# Shaping a nanobody for a DUF3139 surface

How does a binder grip a surface where charged, polar and oily side chains lie side by side? Covering the oily ones is favorable, but any polar group that gives up its water needs a new partner. That is the problem posed by our target, a DUF3139 domain-containing protein from Bacillaceae.

Here is the target: MKKKVVKILLVMSVGMNAYWLVKHYAFDRMYDPDEKEQIILNEMIQRTIESKDYQEIAKTKDIKAIESSMDKNKGGRYPYYFNVSVRTTEGTYLFGCSDEQCTDIEKYGETYSIYQDEKPRLPLE

And here is our starting binder, a nanobody: QVQLQESGGGLVQAGSSLRLACAATGSNFIFNLMGWYRQAPGKQRGMVAIISITGRTTYADSVKGRFTISRDNAKNTVYLQMNSLKPEDTATYYCHALVSNPGSSSVSAYLYWGQGTQVTVSS

Every structure and every effect we discuss comes from a computed prediction of the interface, not from measurement. Numbering is sequential along each chain and follows no antibody scheme. All edits are in the binder, whose binding loops are CDR1, CDR2 and CDR3.

The starting design is our first running best. It cannot be placed reliably on the target, so we don't know what its residues touch.

## 1. L33Y/R56N/N101D

We begin with an aromatic ring added in CDR1, a positive charge removed from CDR2 and a negative charge added to CDR3. If the binder undergoes L33Y/R56N/N101D, its complex is predicted to form less readily. The placement stays uncertain, and we cannot blame any one edit.

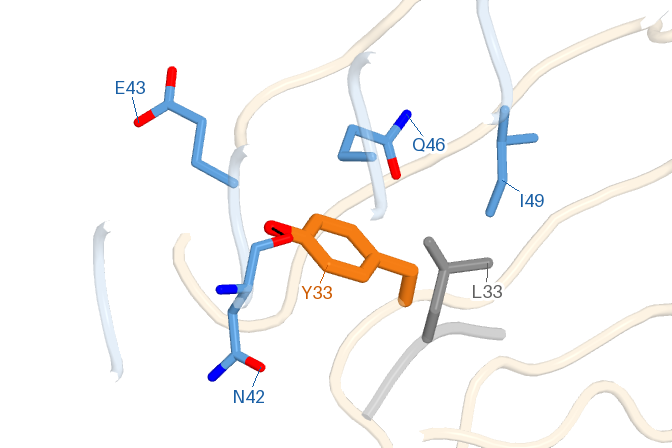
Binder edit L33Y is shown with the old side chain gray, the new one orange, and target N42, E43, Q46 and I49 blue. Only one of the repeated predictions is pictured each time, with dashes for its possible hydrogen bonds; only those that persist from model to model count as bonds in the text.

## 2. L98Q

Next, an oily leucine in CDR3 becomes a polar glutamine. From what the model says, L98Q likely diminishes binding. Perhaps this position prefers a hydrophobic side chain, though we have no dependable contacts to check.

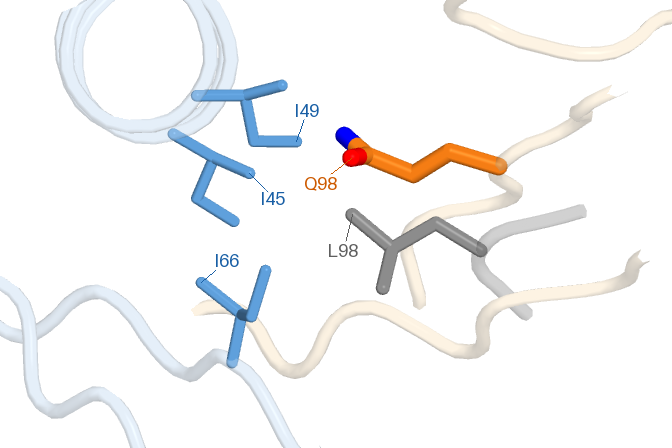
Binder edit L98Q is shown with target I45, I49 and I66.

## 3. S106A

This edit removes a hydroxyl from CDR3. The S106A variant keeps its predicted affinity. The hydroxyl seems dispensable at this stage, but a tie leaves the running best unchanged.

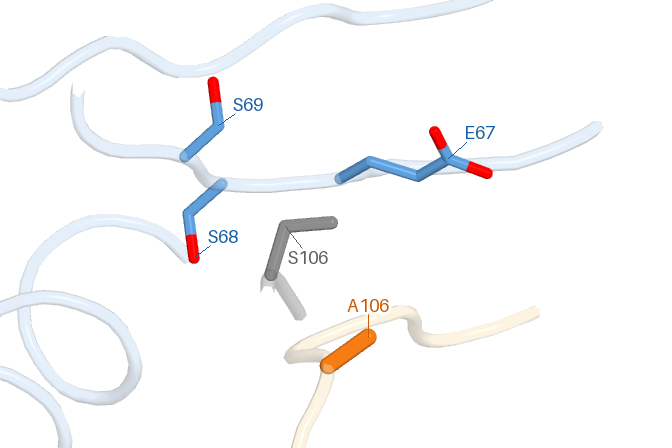
Binder edit S106A appears with target E67, S68 and S69.

## 4. N32T

In CDR1, an amide gives way to a branched alcohol. With N32T, the complex is expected to form about as readily. Either small polar residue seems acceptable, and we keep asparagine.

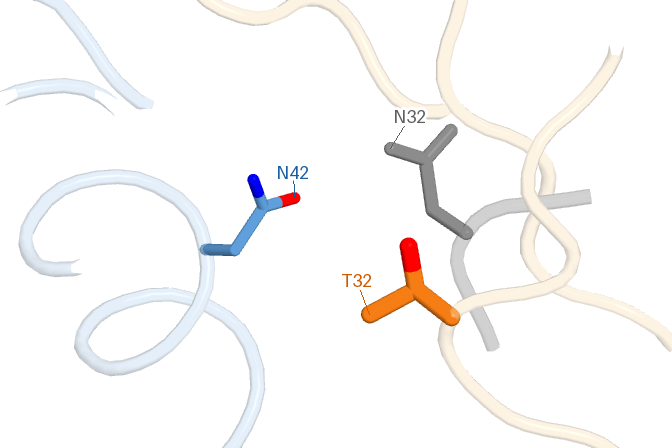
Binder edit N32T is drawn with target N42.

## 5. F29M

Also in CDR1, a rigid ring becomes a flexible hydrophobic chain. By the model's account, F29M likely has little effect on binding. Nothing here suggests that the ring is essential, but the edit is not kept.

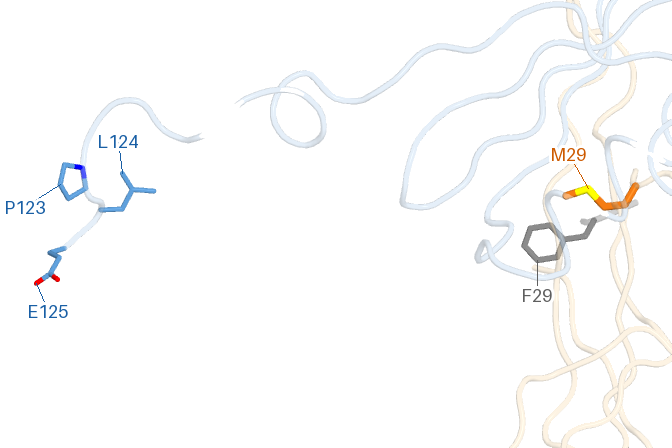
Binder edit F29M is shown with target P123, L124 and E125.

## 6. A109T

Now a small CDR3 alanine grows into threonine. The A109T variant loses predicted affinity. The added bulk or polarity may be unwelcome, although without a settled structure we cannot say which.

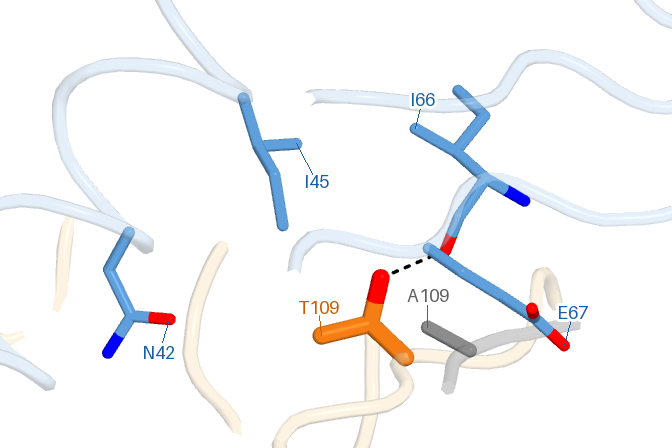
Binder edit A109T appears with target N42, I45, I66 and E67.

## 7. R56S/S105V/Y110L

Here CDR2 gives up its arginine, while CDR3 trades a serine for valine and a tyrosine for leucine. If the binder takes all three edits, the modelled complex forms less readily. Both variants that replace binder R56 fare worse, which hints at a role for it, but neither isolates that edit.

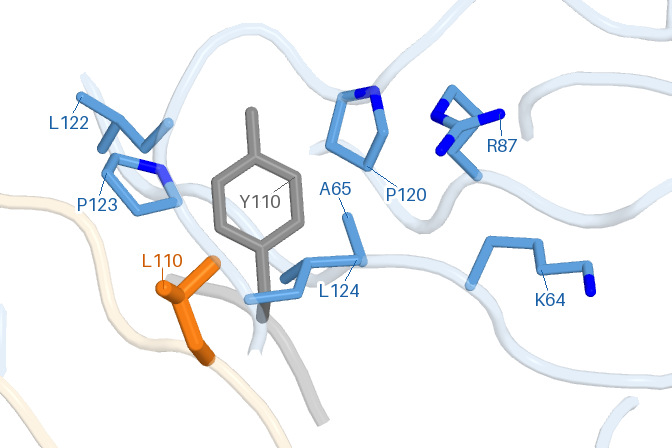
Binder edit Y110L is drawn with target residues including K64, A65 and R87.

## 8. V107T

This CDR3 edit preserves valine's shape while turning a methyl into a hydroxyl. The model suggests that V107T diminishes binding. A polar group so close to the backbone may be poorly accommodated, but no reliable contacts confirm it.

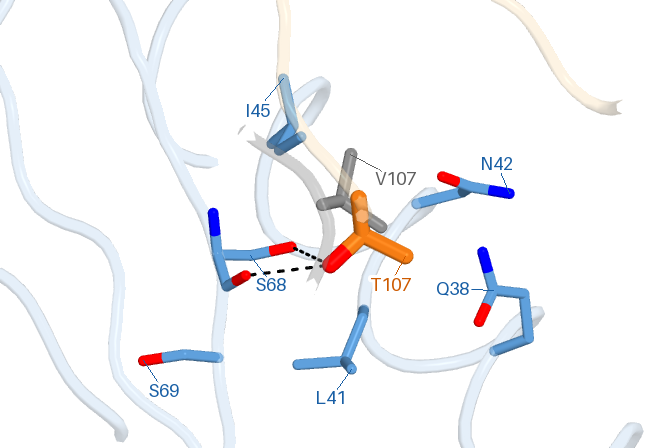
Binder edit V107T is shown with target residues including L41, I45 and S68.

## 9. V107I

The same valine now grows by one carbon. The V107I variant holds its predicted affinity. There seems to be room for a larger side chain with no reward for it, so we stay with the starting design.

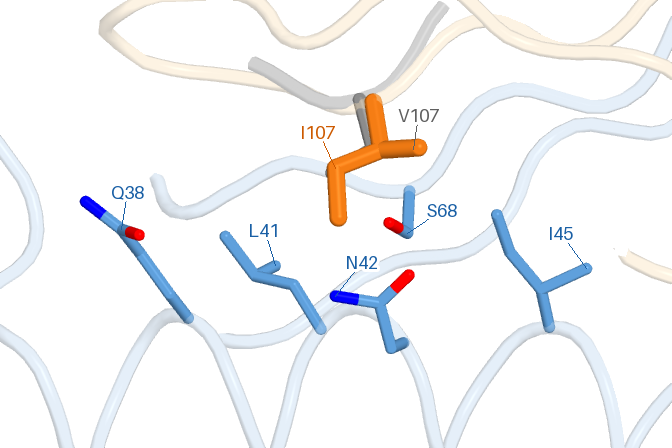
Binder edit V107I appears with target Q38, L41, N42, I45 and S68.

## 10. S108T

One position along, serine acquires a methyl and retains its hydroxyl. If the binder undergoes S108T, its complex is predicted to form more readily.

We now have a credible placement, with binder T108 resting against target E67. Threonine favors an extended backbone, so it may help CDR3 line up along the target strand that carries E67. This variant becomes the running best.

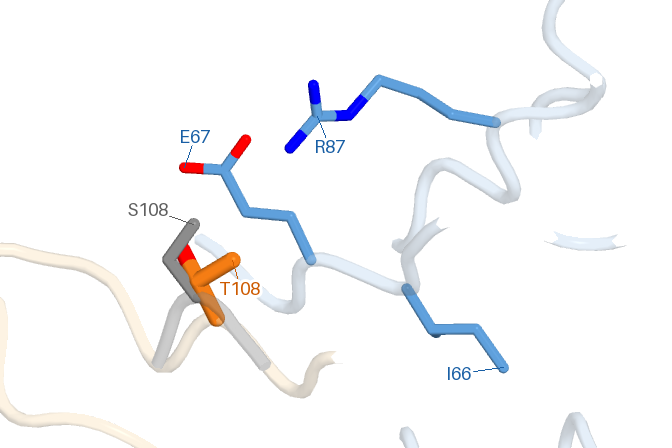
Binder edit S108T is drawn with target I66, E67 and R87.

## 11. N32L/T58K/V107Q

In the running best, binder N32 hydrogen-bonds to target N42, and binder T58, in CDR2, has no consistent partner. Binder V107 lies against target L41 and I45 and pairs its backbone with target S68. From what the model says, N32L/T58K/V107Q likely has no net effect on binding.

Binder L32 loses the hydrogen bond, Q107 keeps only the backbone pairing, and S106 leaves target S69. In exchange, binder K58 meets target E50, and framework residue M47 meets target Q55. Gains and losses may cancel, and we carry none of these edits forward.

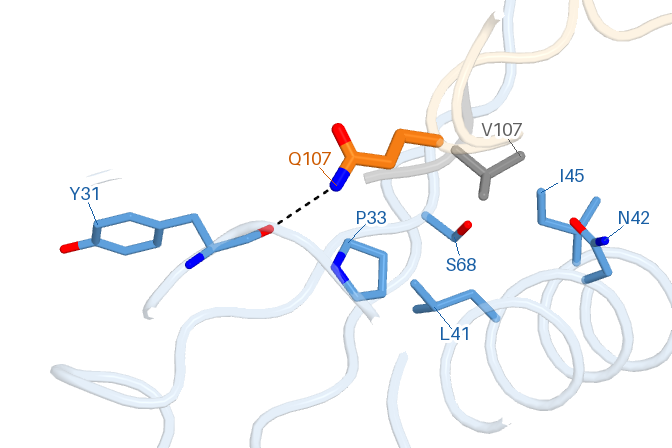
Binder edit V107Q is shown with target residues including L41, I45 and S68.

## 12. T58S

Binder T58, still without a regular partner, now sheds its methyl. The T58S variant keeps its computed affinity.

Binder S58 touches and hydrogen-bonds to target E50. Elsewhere, binder I50 reaches target I49, and binder S104 makes a backbone hydrogen bond to target Q38. The added contacts don't explain the tie, and threonine stays.

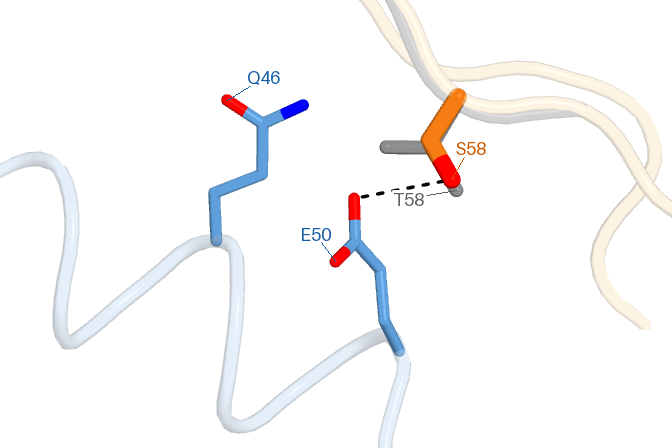
Binder edit T58S appears with target Q46 and E50, the old binder superimposed on the new pose.

## 13. N32R

We return to binder N32, the partner of target N42, and make it long and positively charged. With N32R, the complex is expected to form less readily.

The placement becomes uncertain again. Threonine is tolerated here, as is leucine alongside other edits, so arginine's length or charge is a likelier cause than the loss of asparagine's hydrogen bond. We discard the edit.

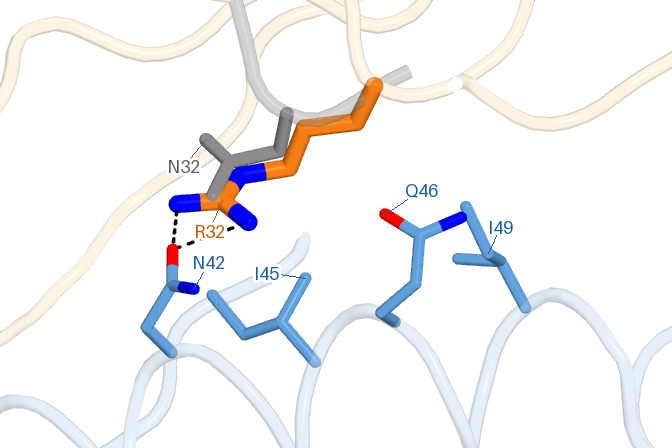
Binder edit N32R is drawn with target N42, I45, Q46 and I49.

## 14. L98F

Binder L98 sits against target I49 and I66, and this edit makes it aromatic. According to the model, L98F likely enhances binding.

Binder F98 touches the same isoleucines, while binder L111 loses contact with target A65. A broader ring may cover this oily patch between helix and strand more fully, which would also fit glutamine's poor showing here. The running best now carries L98F/S108T.

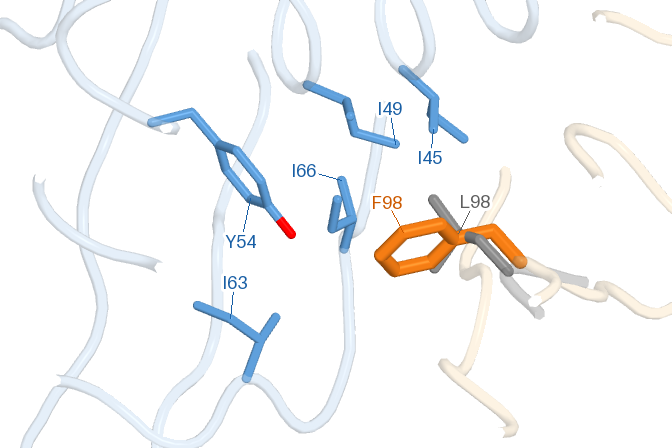
Binder edit L98F is shown with target I45, I49, Y54, I63 and I66.

## 15. L33I/P102Y/S105G

Binder L33 leans on target Q46 and I49. In CDR3, P102 has no lasting contact, and S105 only grazes target P33, L41 and M70. The L33I/P102Y/S105G variant gains a great deal of predicted affinity.

Binder I33 adds target I45 to its partners. Binder Y102 lies against target Q38 and hydrogen-bonds to N42, while binder G105 pairs its backbone with target M70. The nanobody also shifts, bringing its I50, S52 and I53 against target I49, Q46 and N42, respectively. Its S106 and T108 both let go of target E67.

Glycine may let the loop bend into the extra pairing, and tyrosine offers reach that proline lacks. The edits arrive together, though, so none gets individual credit. We keep all three.

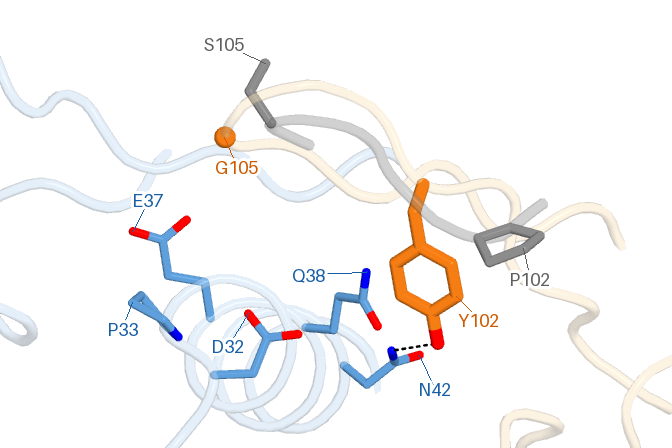
Binder edits S105G and P102Y appear with target D32, P33, E37, Q38 and N42.

## What this target wants

The overall best carries L33I/L98F/P102Y/S105G/S108T. It is predicted to bind far better than the start, with moderate confidence in the modelled interface.

Here is its sequence: QVQLQESGGGLVQAGSSLRLACAATGSNFIFNIMGWYRQAPGKQRGMVAIISITGRTTYADSVKGRFTISRDNAKNTVYLQMNSLKPEDTATYYCHAFVSNYGSGSVTAYLYWGQGTQVTVSS

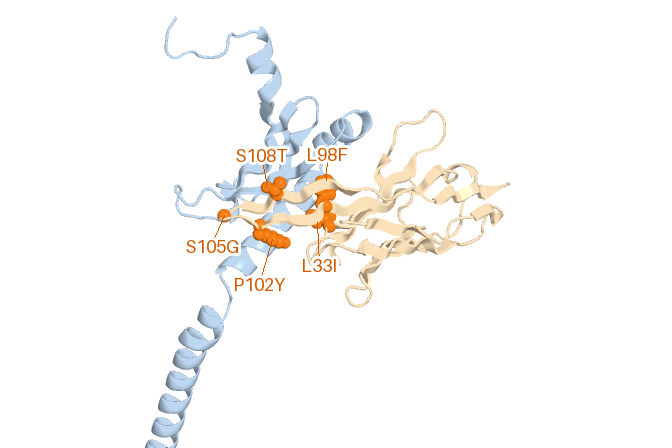
The whole final complex shows the target in pale blue and the binder in pale orange, with side chains changed from the start as orange spheres.

First, the predictions favor a CDR3 that runs along the target's strand. Binder G105, V107, A109 and L111 form backbone hydrogen bonds with target M70, S68, I66 and K64, respectively. Threonine is preferred to serine at binder position 108, possibly for its backbone preference, since its target contact does not persist.

Second, they favor hydrophobic cover for target L41, I45, I49, I63 and I66. The binder supplies an aromatic ring at 98, branched aliphatic side chains at 33, 50, 107 and 111, and a small alanine at 109.

Third, they favor polar partners around that patch. Binder S100 and Y102 hydrogen-bond to target N42, binder R56 forms salt bridges with target E43 and E50, and binder T58 hydrogen-bonds to that same E50.

Within the binder, the predictions argue against glutamine at 98, threonine at 107 or 109, arginine at 32 and, more tentatively, giving up R56.